Target, the type IV pilus assembly protein PilP from Rhodobacterales (possibly one domain of it): MAESQTPKNVADTATIRAEIDLRRLSLLGVMGTEENPSALLRLPSGETAKVEPGTQVGRQVVAAIDDRGLALADHTGRTTWIQMPETRRGS

Starting nanobody, with residues in both chains numbered sequentially: QVQLAESGGGLVQPGGSLRLSCSASGGIDLGPYVGWYRQAPGKQRELVASITKGSDPKTNYADSVKGRFTISRDNVEKRVYLEMNNLKPEDTAVYYCNAFIDRREYWGQGTQVTVSS

The two are predicted to dock like this:
Amino acid sequence: MAESQTPKNVADTATIRAEIDLRRLSLLGVMGTEENPSALLRLPSGETAKVEPGTQVGRQVVAAIDDRGLALADHTGRTTWIQMPETRRGS
Amino acid sequence: QVQLAESGGGLVQPGGSLRLSCSASGGIDLGPYVGWYRQAPGKQRELVASITKGSDPKTNYADSVKGRFTISRDNVEKRVYLEMNNLKPEDTAVYYCNAFIDRREYWGQGTQVTVSS
């Protein structure tokens, strides 16, 4: 589990892995390099989590991150894209 | 236009092994996250294994294949492999490669794996 961002304690990590209403997630920013991209998400709880490709978010996994958005895939391969807000954020 | 291609499927006896391969047309990189999915007749498609790009790639496996399947990535050949060992009849399915390249999602046509019982 060394790759996941653990902000403060185990409870925060468990929250990012629990069932989450994807409609309440917000993409706050994209960062890192093209080879190692990451993003900041605001969870429904209001907390911020840093994610990267392969990070589990609820019952989804982060499949792609670029400067325009972040893709979440479920266990069947259905993809939900979360877009950057009206203003583009550089990576 | 980018197309993904799977290979390595076939008919095998229970306990046998197969190695699936996935690549993109034009020999381009498969992107930051590649997944192998499978779909058996009358069943919902399911993730089998996934792998990330980078110097320290992360892998994930469905519980039903842990310890039997290994996903790997060759950054020089720009291929992703699924090594399947100790195959069981319940592994019979069409296996699909899924990748995200330049923000676009791609699926291969699928390769049939049949484990005869």

Every structure and every binding outcome below was computed by a structure prediction model; none was measured in an assay.

## Asp56→Asn

This mutant carried one swap in CDR2, Asp56→Asn, and its predicted binding was essentially unchanged, so the starting design remained the baseline. Neither Asp56 nor Asn56 held a steady contact with the target, which probably left the swap little to disturb. Elsewhere, the binder's Arg103 gained a modelled salt bridge with target Asp67, but no overall predicted gain came with it.

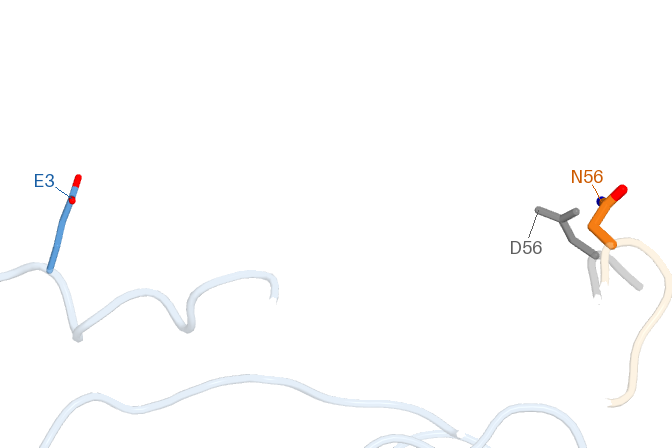
Close-up of Asp56→Asn, with the old side chain in gray, the new one in orange and the target's Glu3 in blue. Only one of the repeated predictions is pictured each time, with dashes for its possible hydrogen bonds; the description keeps to bonds found in a majority of the models.

## Tyr33→Met with Lys58→His

Two swaps came together here, Tyr33→Met at the end of CDR1 and Lys58→His in CDR2, and the mutant was a poorer predicted binder. The starting design stayed the baseline. There, Tyr33 lay against target Gly54, Val61 and Ala63, while Lys58 formed a salt bridge with target Glu52. Neither replacement settled into a reliable position in the model. Losing an aromatic ring and a dependable positive charge may both have hurt, but the pair cannot be separated.

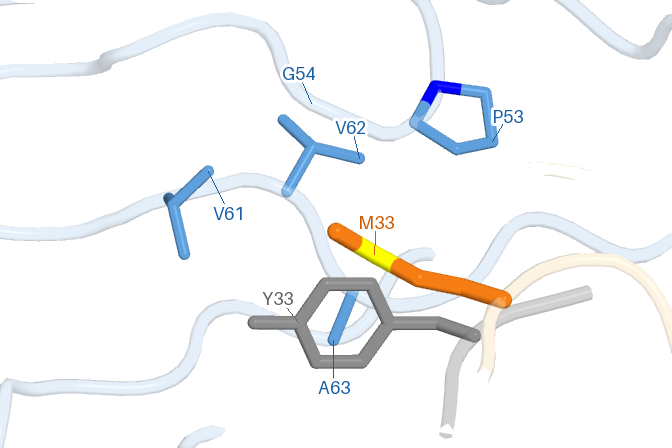
Close-up of Tyr33→Met beside the target's Pro53, Gly54, Val61, Val62 and Ala63.

## Asp56→Gly with Glu105→Asp

The next mutant joined Asp56→Gly in CDR2 to Glu105→Asp in CDR3, and the combination was predicted to be harmless, neither better nor worse than the baseline, which did not change. Residue 56 had no steady target contact before or after. Glu105 had hydrogen-bonded to target Thr79, whereas Asp105 made only a slight contact with target Gly77. Aspartate keeps the charge on a shorter side chain, which may explain the lost bond; that bond seems to have mattered little to the prediction.

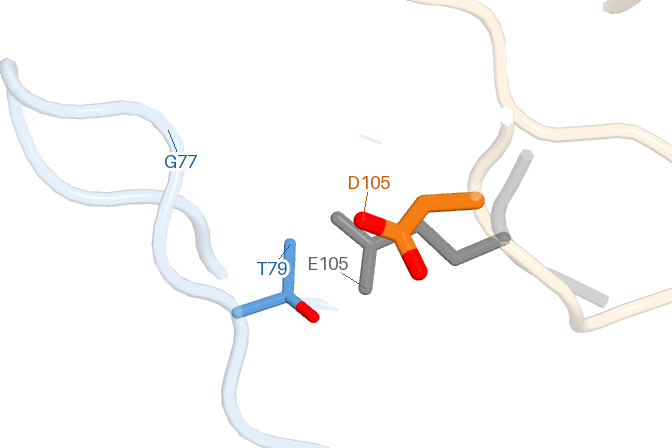
Close-up of Glu105→Asp with the target's Gly77 and Thr79.

## Tyr33→Asp with Phe100→Ile

Tyr33→Asp in CDR1 was paired with Phe100→Ile in CDR3, and the mutant was predicted to bind more weakly. The starting design was kept. Its Tyr33 covered target Gly54, Val61 and Ala63, and its Phe100 covered target Ala63, Ala64 and Thr79. The model placed neither new side chain with confidence. Both swaps removed an aromatic ring from a largely nonpolar patch, a likely reason for the loss, though their shares are unknown.

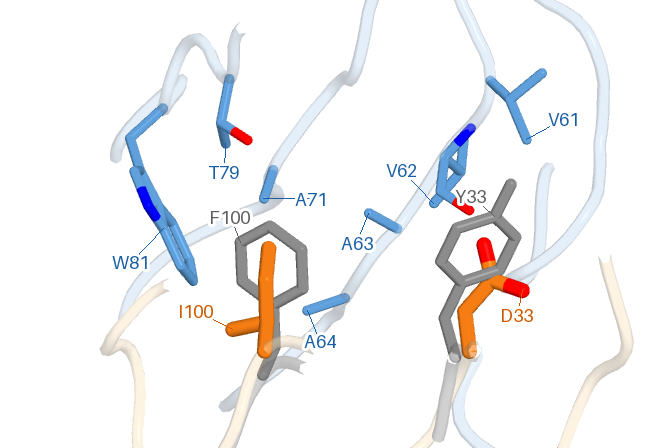
Close-up of Tyr33→Asp and Phe100→Ile, with the target's Val61, Val62, Ala63, Ala64, Ala71, Thr79 and Trp81.

## Lys53→Tyr

Lys53→Tyr, a single swap in CDR2, made no real difference to predicted binding, and the baseline stood. Lys53 had no steady partner on the target. Tyr53 only grazed target Glu35, so the larger aromatic side chain probably added too little contact to count.

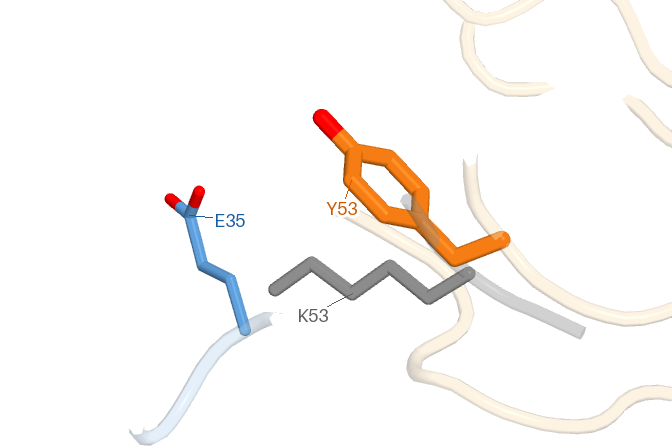
Close-up of Lys53→Tyr with the target's Glu35.

## Tyr33→Pro

With Tyr33→Pro as its only swap, this mutant scored far below the baseline in the prediction, and the starting design was retained. Tyrosine's contacts with target Gly54, Val61 and Ala63 had no dependable replacement, because Pro33 was not placed reliably. Proline is smaller, has no aromatic ring and restricts the backbone, any of which could contribute to the large predicted loss.

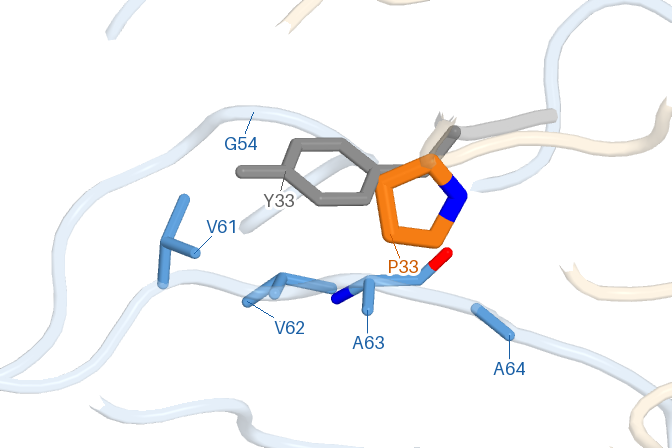
Close-up of Tyr33→Pro, laid onto the earlier design's pose, with the target's Gly54, Val61, Val62, Ala63 and Ala64.

## Tyr33→Ala with Gly54→Asp

Tyr33→Ala in CDR1 and Gly54→Asp in CDR2 were made together, and the result was predicted to be strongly harmful. The baseline was unchanged. Tyr33 had rested on target Gly54, Val61 and Ala63, while the binder's own Gly54 had only a marginal contact with target Asn36. Neither new residue had a trustworthy placement. Alanine's small side chain cannot fill tyrosine's space, a plausible cause, but the effect of Asp54 was not isolated.

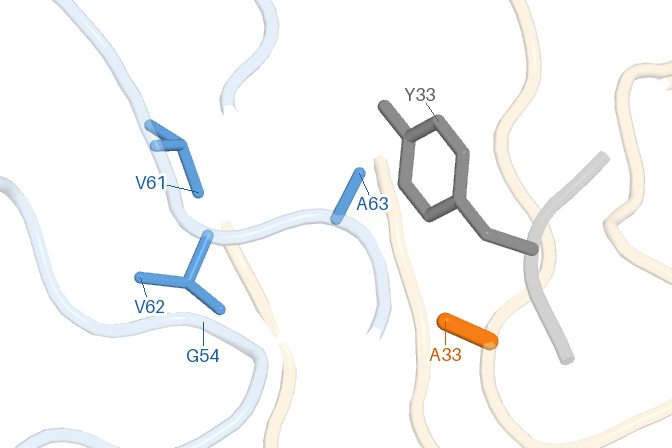
Close-up of Tyr33→Ala with the target's Gly54, Val61, Val62 and Ala63.

## Pro32→Leu

The swap Pro32→Leu, in CDR1, made a far better predicted binder, and the mutant became the new baseline, carrying Leu32 forward. Pro32 had touched only target Pro53. Leu32 kept that contact and added target Glu35 and Pro37. Leucine's longer nonpolar side chain probably offers more surface to the two target prolines.

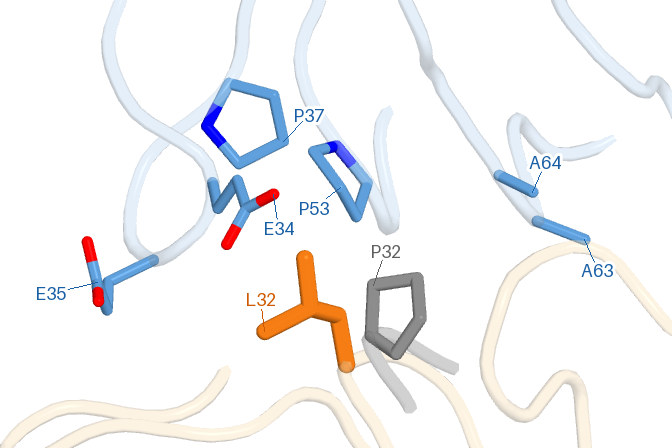
Close-up of Pro32→Leu with the target's Glu34, Glu35, Pro37, Pro53, Ala63 and Ala64.

## Tyr33→Ile

Made on the Leu32 baseline, Tyr33→Ile was predicted to be very harmful, and the swap was not kept. Of tyrosine's three neighbors on the target, Gly54, Val61 and Ala63, isoleucine still met only Ala63. Ile33 is nonpolar but lacks an aromatic ring, which suggests that greasiness alone does not replace tyrosine here.

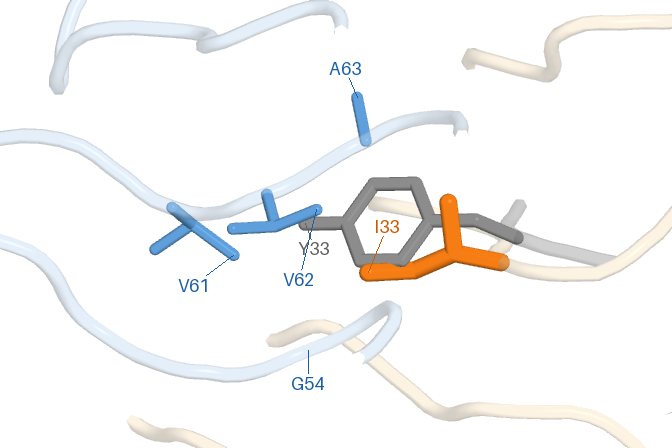
Close-up of Tyr33→Ile with the target's Gly54, Val61, Val62 and Ala63.

## Glu105→Asn

Glu105→Asn, a lone swap in CDR3, left predicted binding about level with the Leu32 baseline, which was retained. The hydrogen bond from Glu105 to target Thr79 gave way to light contacts with target Gly77 and Thr79. Meanwhile, the binder's Arg103 came to rest against target Trp81. That new contact may have offset the lost bond, although the contacts alone cannot settle it.

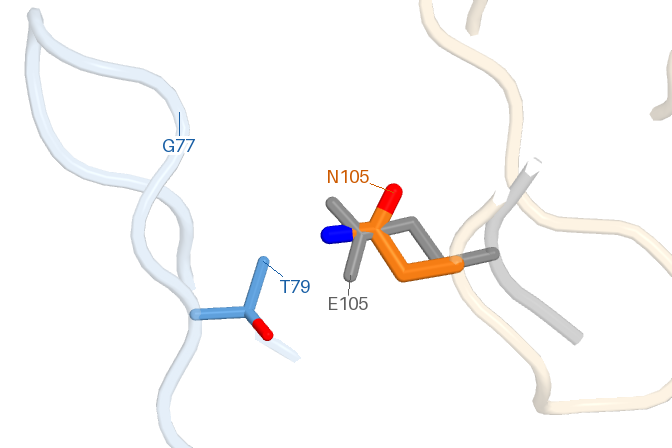
Close-up of Glu105→Asn with the target's Gly77 and Thr79.

## Tyr33→His

Tyr33→His was a poorer predicted binder than the baseline, by a plain margin, so Tyr33 stayed. Histidine kept the contact with target Ala63 but lost those with target Gly54 and Val61. It is aromatic, yet smaller and more polar than tyrosine, and that may be why it covers less of this patch.

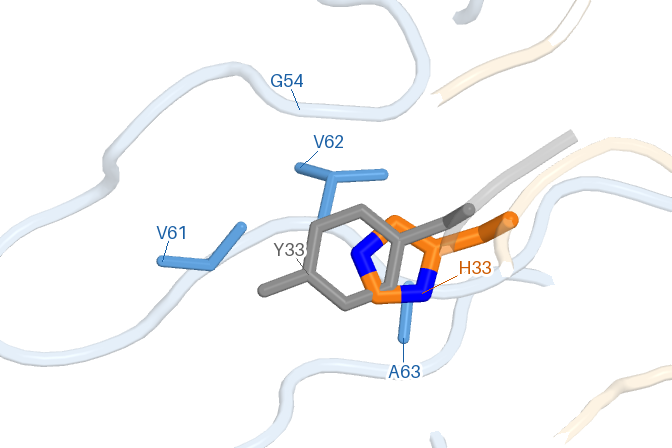
Close-up of Tyr33→His with the target's Gly54, Val61, Val62 and Ala63.

## Tyr33→Arg

For Tyr33→Arg the model gave a plain predicted loss, and the Leu32 design remained the baseline. Arginine, too, rested only on target Ala63, without tyrosine's contacts to target Gly54 and Val61. Its length did not make up for the missing ring, and its charge is probably a poor match for mostly nonpolar neighbors. The contacts do not explain why this loss was smaller than isoleucine's, since both kept the same one.

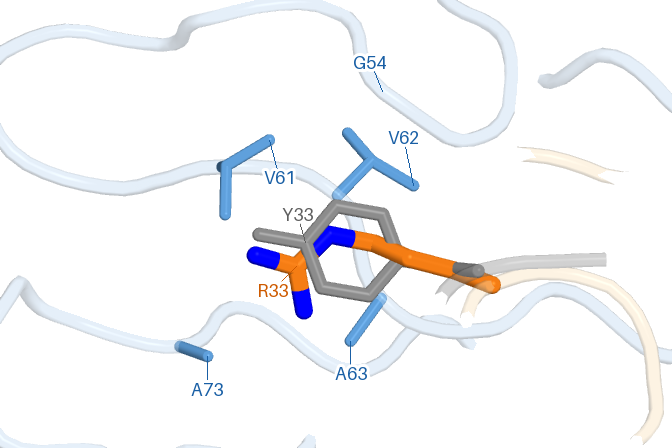
Close-up of Tyr33→Arg with the target's Gly54, Val61, Val62, Ala63 and Ala73.

## Lys58→Pro

Lys58→Pro, in CDR2, was predicted to bind more weakly, and Lys58 was kept. In this baseline's model, Lys58 lay against target Gly54; in the starting design it had also paired with target Glu52. Pro58 held no steady contact at all. A short, uncharged side chain can neither reach as far as lysine nor attract the nearby glutamate, a likely reason for the loss.

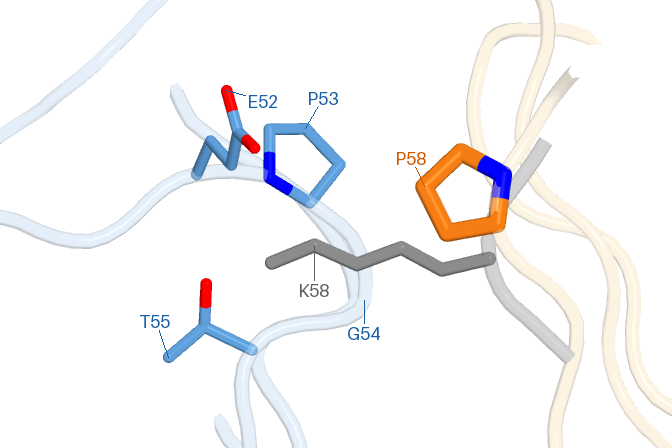
Close-up of Lys58→Pro with the target's Glu52, Pro53, Gly54 and Thr55.

## Tyr33→Glu

The single swap Tyr33→Glu scored far below the baseline in the prediction and was dropped. The model gave Glu33 no reliable position where Tyr33 had met target Gly54, Val61 and Ala63. Glutamate replaces an aromatic ring with a negative charge, which probably suits this mostly nonpolar patch badly.

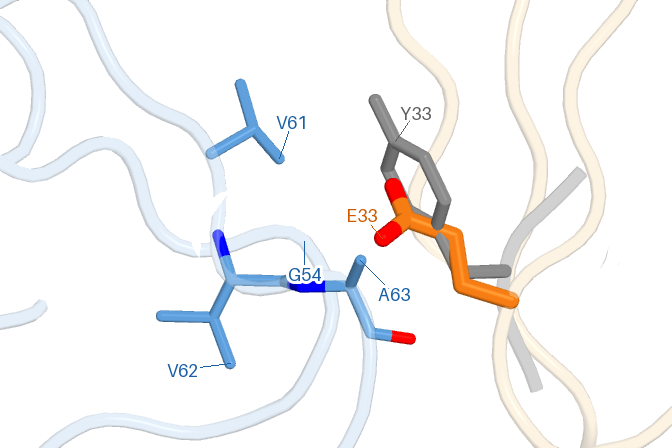
Close-up of Tyr33→Glu with the target's Gly54, Val61, Val62 and Ala63.

## Leu32→Pro with Glu105→Ala

This mutant returned residue 32 to proline, Leu32→Pro, and added Glu105→Ala in CDR3; together they gave a predicted loss. The baseline kept both Leu32 and Glu105. Pro32 touched target Pro53 and Ala64 but gave up Glu35 and Pro37. Ala105 only brushed target Thr79, without the former hydrogen bond, while Arg103 moved against target Trp81. Losing leucine's broader nonpolar contact is a likely contributor, given the earlier gain from Pro32→Leu, but this pair does not isolate it.

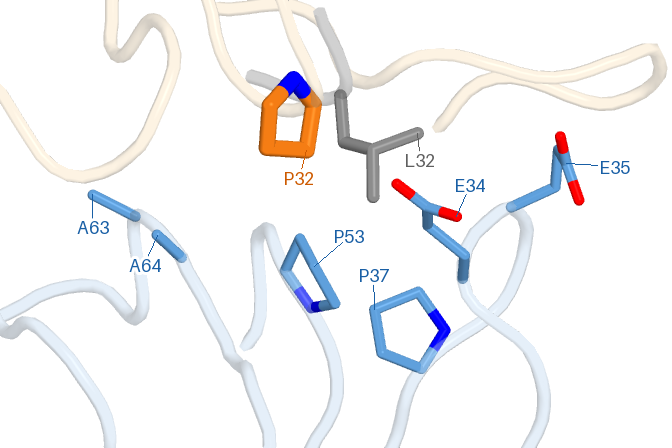
Close-up of Leu32→Pro with the target's Glu34, Glu35, Pro37, Pro53, Ala63 and Ala64.

## Asp56→Asn with Arg103→Ser

Asp56→Asn in CDR2 was combined with Arg103→Ser in CDR3, and the mutant was predicted to bind more tightly. It became the baseline, carrying Leu32, Asn56 and Ser103. Residue 56 still had no steady target contact. Arg103 had formed a salt bridge with target Asp66 but sat near the like-charged target Arg68; Ser103 kept contact with Asp66 through a hydrogen bond. Easing that repulsion may have helped. Asp56→Asn alone had been neutral in the starting design, which points toward residue 103 without proving it.

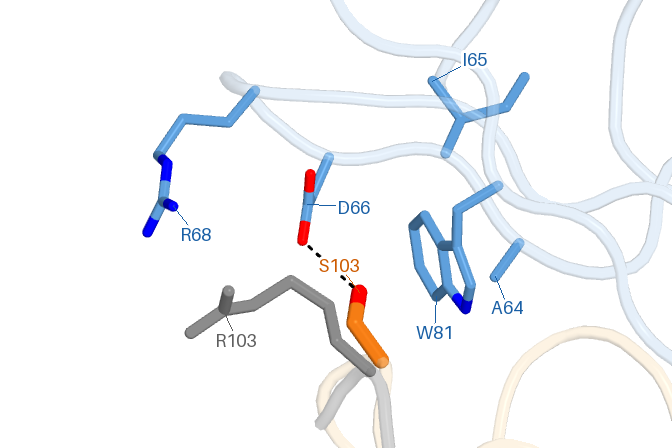
Close-up of Arg103→Ser with the target's Ala64, Ile65, Asp66, Arg68 and Trp81.

## Arg104→Val

Arg104→Val, in CDR3, was predicted to be harmless, with no meaningful change from the new baseline, which stayed in place. Neither side chain had a steady contact with the target. That fits the flat result: removing this positive charge seems to have cost the interface nothing.

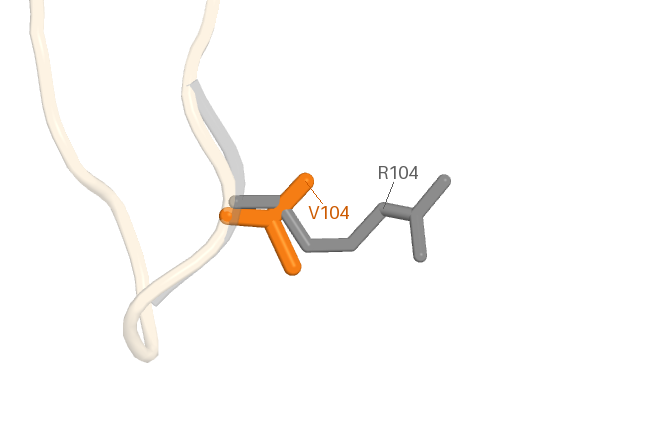
Close-up of Arg104→Val, with no target residue near enough to be drawn.

## Tyr33→Glu with Phe100→Ile

Tyr33→Glu and Phe100→Ile, joining CDR1 and CDR3, produced a large predicted loss, and the baseline was kept. Tyr33's contacts with target Gly54, Val61 and Ala63, and Phe100's with Ala63, Ala64 and Thr79, were not reliably replaced. Two aromatic rings were lost at once. Glu33 alone had already been very harmful, so this mutant says little about Ile100 itself.

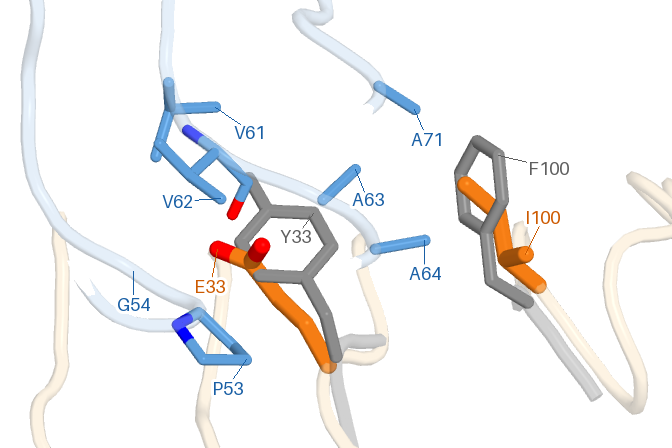
Close-up of Tyr33→Glu and Phe100→Ile, laid onto the earlier design's pose, with the target's Pro53, Gly54, Val61, Val62, Ala63, Ala64 and Ala71.

## Tyr33→Gly with Ser103→Gly

Tyr33→Gly and Ser103→Gly were introduced together, and the mutant was a far poorer predicted binder, leaving the baseline as it was. Glycine has no side chain to replace Tyr33's contacts or Ser103's hydrogen bond with target Asp66, and neither position was modelled reliably. Both absences may matter, but their effects were not separated.

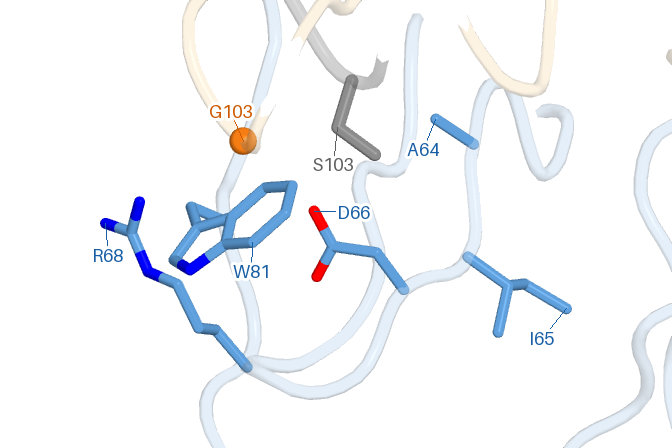
Close-up of Ser103→Gly with the target's Ala64, Ile65, Asp66, Arg68 and Trp81.

## The final design

The overall best was the baseline with Leu32, Asn56 and Ser103, predicted to bind far better than the start, through an interface modelled with moderate confidence: QVQLAESGGGLVQPGGSLRLSCSASGGIDLGLYVGWYRQAPGKQRELVASITKGSNPKTNYADSVKGRFTISRDNVEKRVYLEMNNLKPEDTAVYYCNAFIDSREYWGQGTQVTVSS

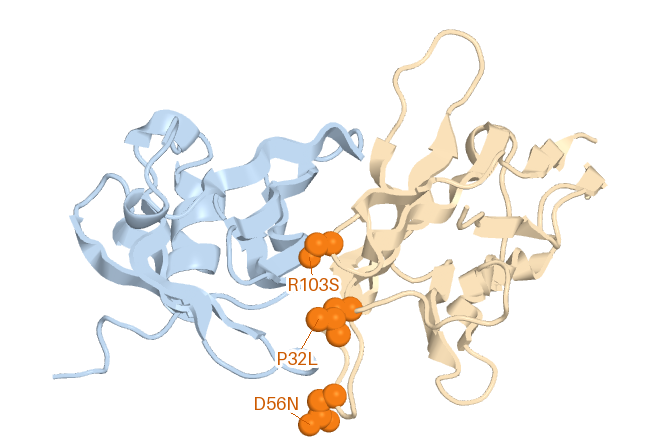
The whole final complex, with the target in pale blue, the binder in pale orange and the side chains that differ from the start as orange spheres.

## What this target wants from a binder

The predictions favor an aromatic anchor at binder residue 33. Tyrosine there meets target Gly54, Val61 and Ala63, and every replacement tried was predicted to be harmful, whether small, charged, nonpolar or the smaller aromatic histidine. Beside it, residue 32 favors leucine over proline, with nonpolar reach toward target Pro37 and Pro53.

Residue 58 favors a long, positive side chain near target Glu52 and Gly54; proline was a poorer choice, and histidine was tested only alongside a swap at Tyr33. Phe100 probably serves as a second aromatic contact, on target Ala63, Ala64 and Thr79, but its replacement was never tested alone.

At residue 103, a small polar serine near target Asp66 looks preferable to arginine, which also sits close to target Arg68. That lesson keeps some doubt, because the swap came with Asp56→Asn. Residue 105 tolerated aspartate and asparagine, so its hydrogen bond to target Thr79 seems dispensable. Residues 53, 56 and 104 also appear permissive to the changes tried.

The framework residues Tyr37, Gln44, Arg45, Leu47 and Trp107 contact target His75, Thr76 and Gly77 in the final model. None was varied, so keeping them is the cautious choice rather than a tested one. Above all, the predictions advise against giving up the tyrosine at residue 33.